An exposed phenylalanine on a beta strand, flanked by charged side chains, marks the binding site on the target, the UPF0248 protein DRP03_01165 from a Candidatus Aenigmatarchaeota archaeon. All structures and binding outcomes here were predicted from modeled interfaces, and none was measured.

Target sequence: MVYNTINKLKWTNKLGRCKIIFVHRGATNNIKTISGDQITEVRKTYFCYKSNGKETFIPYHRVKMIKIDGRVIWKRLRRSG

Starting 64-residue minibinder: SFADYLMYRIEDLIDRSAEAGGNPEVARIIRQLFSFIERYEFEGIPIDEREAEALIARADRILQ

The predicted pose of the binder on its target:
């Protein structure tokens, strides 16, 4: 699901307009936001992004939210029992 | 399942590699482990558990 959204944004050259919010250990409240133009690789199970010359892997299940132009276009829903 | 275990170990390696400043060999191992997940999930190819564990052990060693 996340893959389809990110891959579509890449395909349509819209990554630069998006923000991706994901779980990241060590970040404030373990949440980090990146601009989509930092993404360097999109695979079926993960994407990579580059920040300060470092490449980082993010599996899609860590993704909480994707915004474009400030609007939420995808958001992870809490699982209910 | 071994795939769930492997994903857990991949995610641990990702975090540890990032904390250590990134290592090209560990990044290569992470990509190889992900390829096992992808082939299993999308092509039905069983994961070679011994090879996966050997790669994990090698990455663990580099990050120590």
């Amino acid at each position: 699901m996340v893959y389809n959204t990110i891959n579509k944004l890449k395909w349509t050259n819209k990554l630069g307009r998006c923000k991706i919010i994901f779980v990241h250990r060590g970040a404030t409240n373990n949440i980090k936001t990146i601009s989509g133009d930092q993404i360097t690789e999109v695979r079926k199970t993960y994407f990579c992004y580059k920040s300060n010359g470092k490449e980082t892997f993010i599996p899609y299940h860590r993704v909480k939210m994707i915004k474009i132009d400030g609007r939420v276009i995808w958001k992870r829903l809490r699982r209910s029992g | 399942s071994f795939a769930d275990y492997l994903m857990y170990r991949i995610e641990d390696l990702i975090d540890r590699s990032a904390e250590a400043g990134g290592n090209p060999e560990v990044a290569r191992i992470i990509r190889q482990l992900f390829s096992f997940i992808e082939r299993y999930e999308f092509e039905g190819i069983p994961i070679d558990e011994r090879e996966a564990e050997a790669l994990i052990a090698r990455a663990d060693r580099i990050l120590q």

Each step modified the current lead, initially this helical starting design. All substitutions refer to the binder.

Step 1 introduced E11D in helix 1, where Glu11 had touched target Pro59, hydrogen-bonded to His61 and formed a salt bridge with Arg62. The substitution was predicted to boost binding and was carried forward. Asp11 kept the His61 and Arg62 interactions and added a backbone hydrogen bond with Arg62, while binder Phe34 reached Pro59. The shorter acid probably let the helix sit closer.

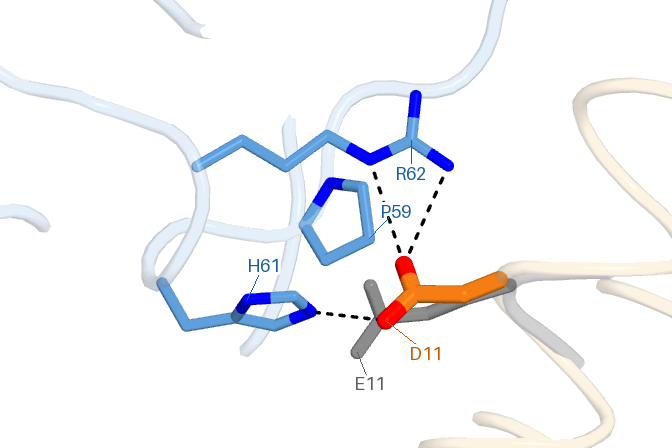
E11D near target Pro59, His61 and Arg62, with the old side chain gray, the new one orange and target residues blue. Here and below, any dashes link polar atoms that lie close in one sampled model; the description keeps to bonds found in a majority of the models.

Step 2 combined D15Y/A57R. Asp15, in helix 1, had paired with target Arg25 and Arg62, whereas Ala57, in helix 3, had no stable contact. The predicted effect was strongly negative. Tyr15 lay against Arg25 without either salt bridge, Asp11 lost its backbone hydrogen bond, and binder Arg57 stayed clear of the target.

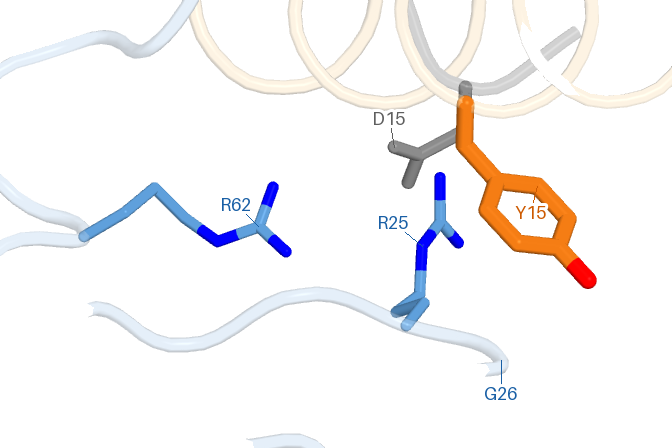
D15Y with target Arg25, Gly26 and Arg62.

Step 3 tested D15Y alone, removing the same arginine-paired carboxylate. This too was expected to reduce affinity sharply, so A57R was not needed for the loss. The same bonds disappeared, and a new salt bridge from binder Asp12 to target Arg25 apparently could not compensate in this background.

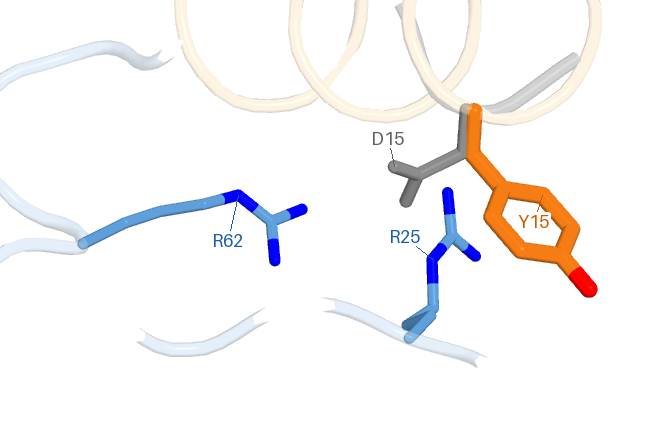
D15Y beside target Arg25 and Arg62.

In step 4, D11N/A27V altered the acid bound to target His61 and Arg62, and a helix 2 alanine resting on Phe57. Binding was predicted to diminish greatly, and no reliable binding mode emerged. Neutralizing position 11 was a plausible cause, although the bulkier valine may have contributed.

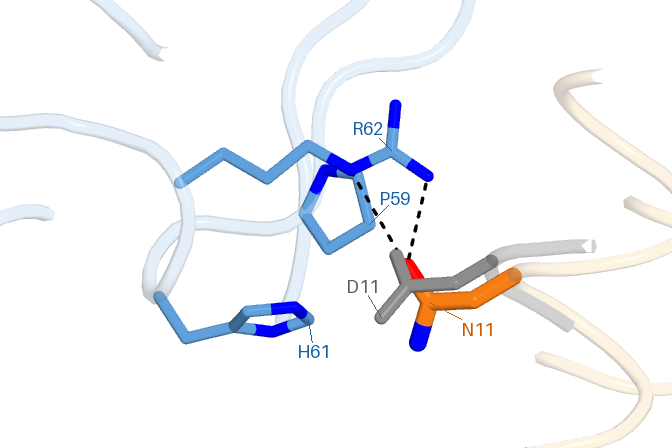
D11N with target Pro59, His61 and Arg62.

Step 5 made I30S/E38F in helix 2. Ile30 had contacted target Phe57, and Glu38 had paired with Arg43, touched Lys44 and hydrogen-bonded to Thr45. A large drop in affinity was expected. The complex could not be modeled with confidence, perhaps because a nonpolar contact and a charged one were removed together.

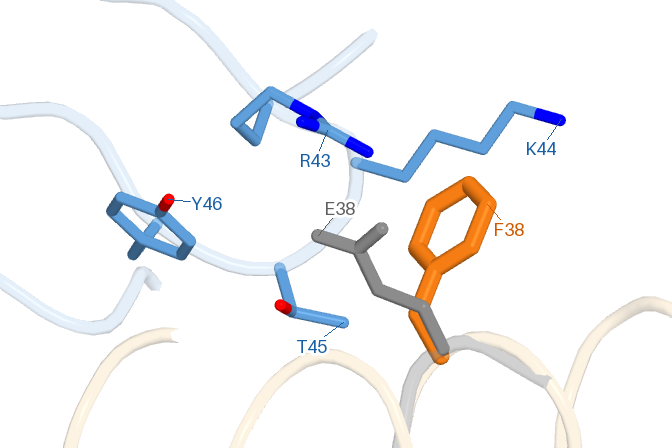
E38F, superimposed on the earlier design's pose, with target Arg43, Lys44, Thr45 and Tyr46.

Step 6 applied A18V/A27K to Ala18, which lacked a persistent contact, and Ala27, which lay on target Phe57. Predicted binding was essentially unchanged, and the current lead was retained. Val18 only grazed Thr56, while Lys27 kept the Phe57 contact and hydrogen-bonded to the Glu55 backbone, with no evident net benefit.

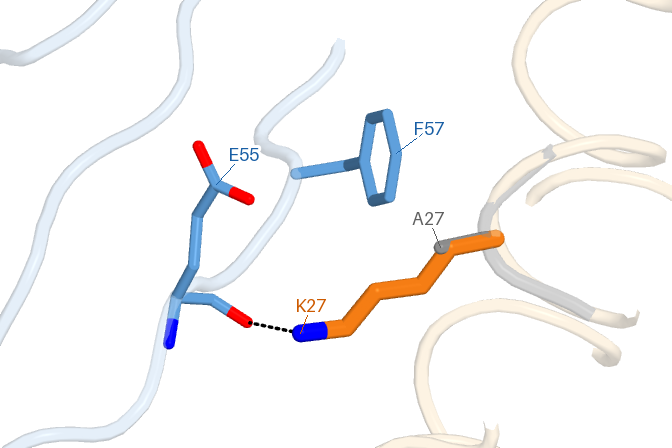
A27K next to target Glu55 and Phe57.

R31Y/F34Y followed in step 7. In helix 2, Arg31 had formed salt bridges with target Glu41 and Glu55 and leaned on Phe57, while Phe34 had nestled against Tyr46, Phe57 and Pro59. The pair was predicted to diminish binding severely, leaving the binder's placement uncertain. Lost charge pairing or a hydroxyl in a nonpolar patch could each have been responsible.

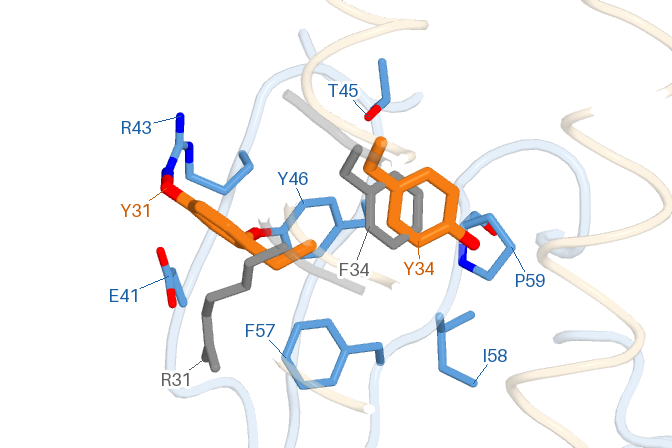
R31Y/F34Y with target Glu41, Arg43, Thr45, Tyr46, Phe57, Ile58 and Pro59.

Step 8 brought S17Y/A18E to helix 1 positions that had no lasting target contact. These substitutions were expected to enhance affinity, and the variant became the current lead. Tyr17 lay against target Glu55 and Phe57 and hydrogen-bonded to the Glu55 backbone. Glu18 bonded to His24 and touched Thr56, and binder Arg31 gained a hydrogen bond to Tyr46. The wider interface probably helped, though neither substitution was tested alone.

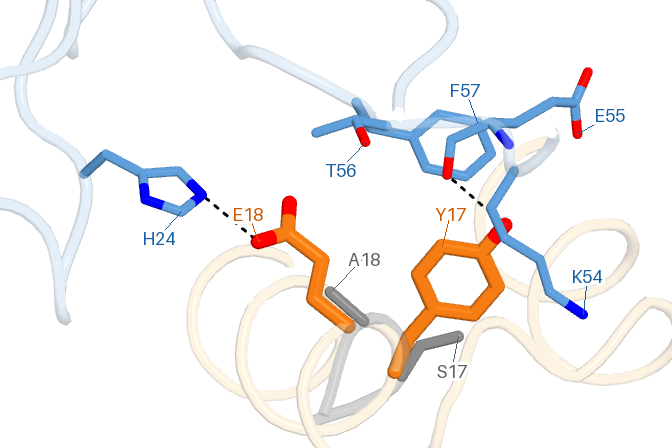
S17Y/A18E with target His24, Lys54, Glu55, Thr56 and Phe57.

In step 9, E41M replaced a helix 2 glutamate that merely brushed target Thr45. The predicted effect was neutral, and the substitution was not kept. Met41 was equally peripheral, and new hydrogen bonds from binder Glu38 to the Lys44 and Thr45 backbone brought no apparent advantage.

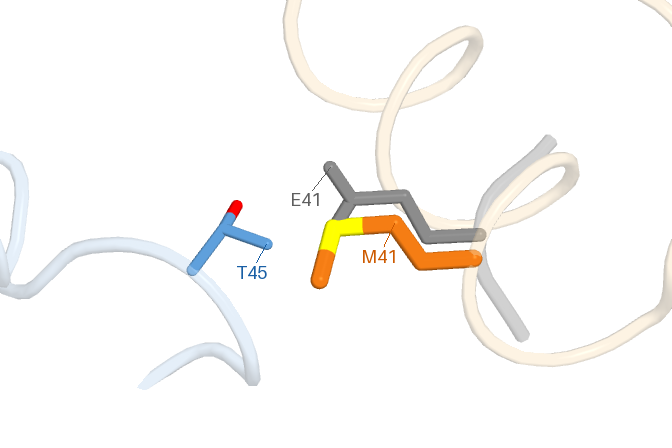
E41M near target Thr45.

Step 10 examined R31Q/E38H. Arg31 had engaged target Glu41, Glu55, Tyr46 and Phe57, and Glu38 had engaged Arg43 and Thr45. Affinity was expected to fall steeply. Gln31 retained only the Phe57 contact and His38 simply rested on Lys44, suggesting that helix 2 depended on the charge pairing at one or both positions.

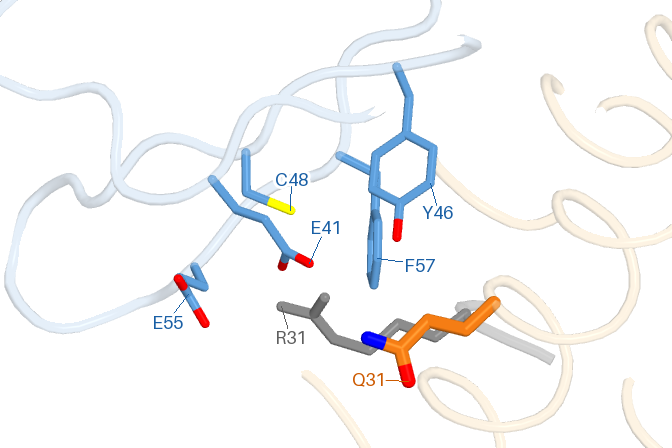
R31Q among target Glu41, Tyr46, Cys48, Glu55 and Phe57.

Step 11 reversed a helix 1 charge with E19R. Glu19 had paired with target Arg25 in the starting design but had no regular partner in the current lead. No appreciable change in binding was predicted. Arg19 also remained unengaged and was not adopted.

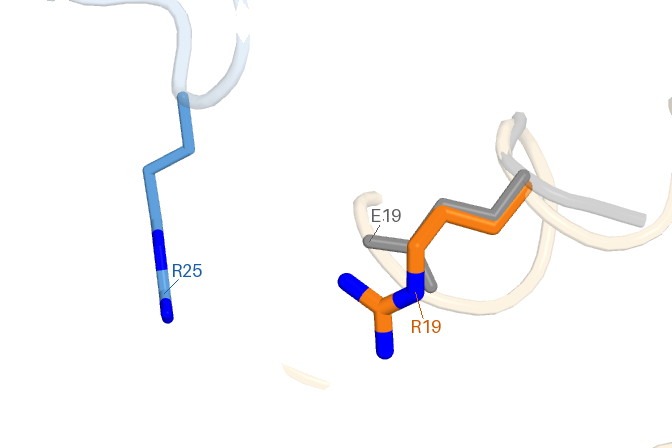
E19R with target Arg25.

Step 12 exchanged the aspartate held by target His61 and Arg62 through D11Q. The predicted effect was large and negative. Gln11 hydrogen-bonded to both residues but could not form a salt bridge, and the binder's Asp15 and Arg31 lost their bonds to Arg25 and Tyr46, respectively. Together with the glutamate and asparagine variants, this pointed to a preference for a short, negatively charged side chain.

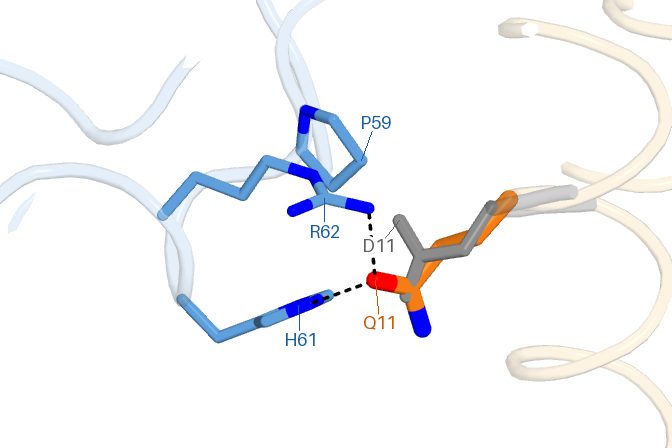
D11Q beside target Pro59, His61 and Arg62.

Step 13 returned to the unpaired Glu19 with E19Q. Expected affinity stayed about level, so the current lead stood. Gln19 found no stable partner either, consistent with a position where charge mattered little.

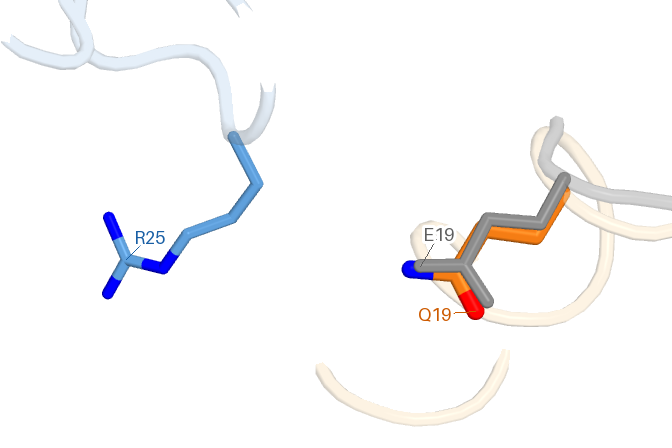
E19Q with target Arg25.

Step 14 comprised E18F/I30M/I37L. Glu18 had contacted target His24 and Thr56, Ile30 had touched Phe57, and Ile37, in helix 2, had skimmed Thr45. The combination was predicted to diminish binding. Phe18 lay against His24, Lys54 and Thr56 without the hydrogen bond, Met30 stayed on Phe57, and both Leu37 and binder Glu38 lost Thr45. The missing polar contacts may have outweighed the added aromatic surface.

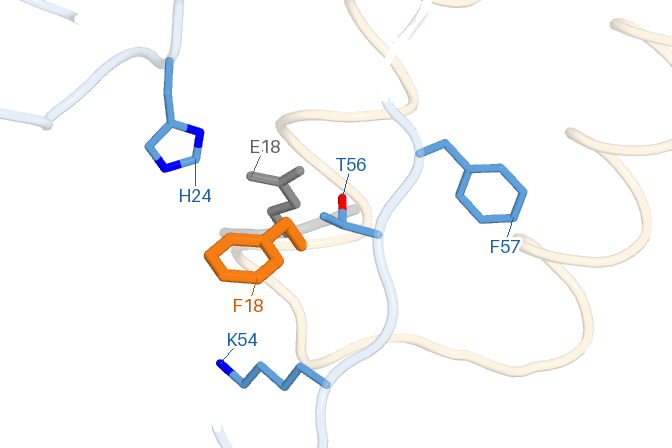
E18F with target His24, Lys54, Thr56 and Phe57.

In step 15, R31F/F34N/E41Q changed the arginine paired with target Glu41 and Glu55, the phenylalanine on Tyr46, Phe57 and Pro59, and the glutamate at the edge of Thr45. These were expected to reduce affinity greatly, and no dependable complex was obtained. Since position 41 had tolerated methionine, the losses of charge at 31 and nonpolar bulk at 34 were the likelier causes.

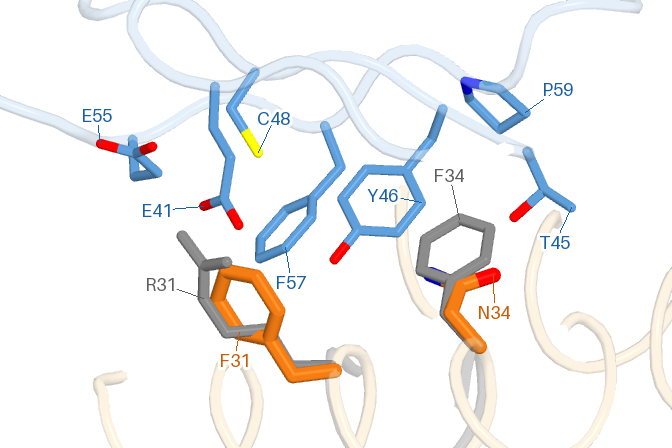
R31F/F34N with target Glu41, Thr45, Tyr46, Cys48, Glu55, Phe57 and Pro59.

Step 16 joined D15Y/G22Y/A27K. Asp15 had paired with target Arg25 and Arg62, Gly22 in the binder's loop had no steady contact, and Ala27 had touched Phe57. The predicted effect was positive, and all three were kept. Tyr15 lay against His24, Arg25 and Arg62 and hydrogen-bonded to the Arg25 backbone. Tyr22 covered Lys54 and Glu55, and Lys27 paired with Glu55 while still touching Phe57. Binder Asp12 paired with Arg25, though Arg31 lost its Tyr46 bond. Unlike in step 3, Asp11 kept its backbone hydrogen bond. The accompanying substitutions, or the earlier S17Y/A18E, may have let tyrosine fit at position 15, but their contributions were not separated.

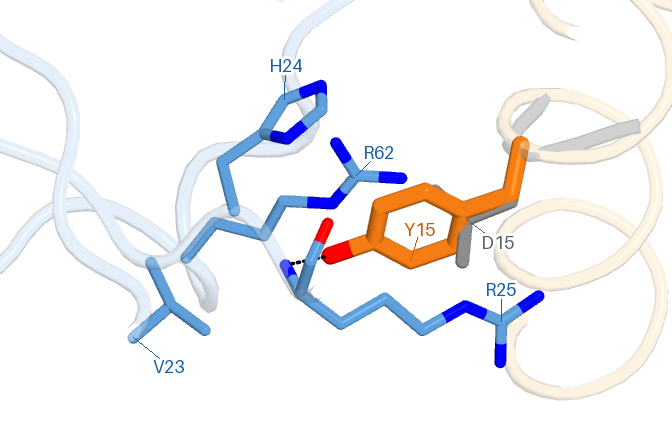
D15Y with target Val23, His24, Arg25 and Arg62.

The best design overall carried E11D/D15Y/S17Y/A18E/G22Y/A27K. It had a confidently modeled interface and was predicted to bind far better than the starting design.

Final sequence: SFADYLMYRIDDLIYRYEEAGYNPEVKRIIRQLFSFIERYEFEGIPIDEREAEALIARADRILQ

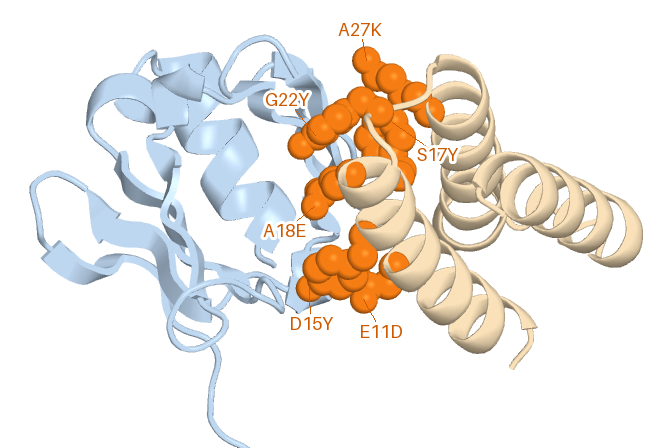
The final complex, with the target pale blue, the binder pale orange and side chains that differ from the start as orange spheres.

For this target, the predictions favored nonpolar binder side chains (Ile14, Ile30 and Phe34) around target Phe57 and its neighbors Tyr46 and Pro59, ringed by complementary charges. These were a short acid at binder position 11 for His61 and Arg62, arginine at 31 for Glu41 and Glu55, and glutamate at 38 for Arg43 and Thr45. They also favored extending the interface over target His24 and Lys54 to Thr56, with Tyr17/Glu18 as one group and Tyr15/Tyr22/Lys27 as another. Binder positions 19 and 41 tolerated the changes tried. The predictions argued against neutral amides at 11, against trading Asp15 for tyrosine without supporting substitutions, and against combinations that removed the charges at 31 or 38 or made 30 or 34 polar.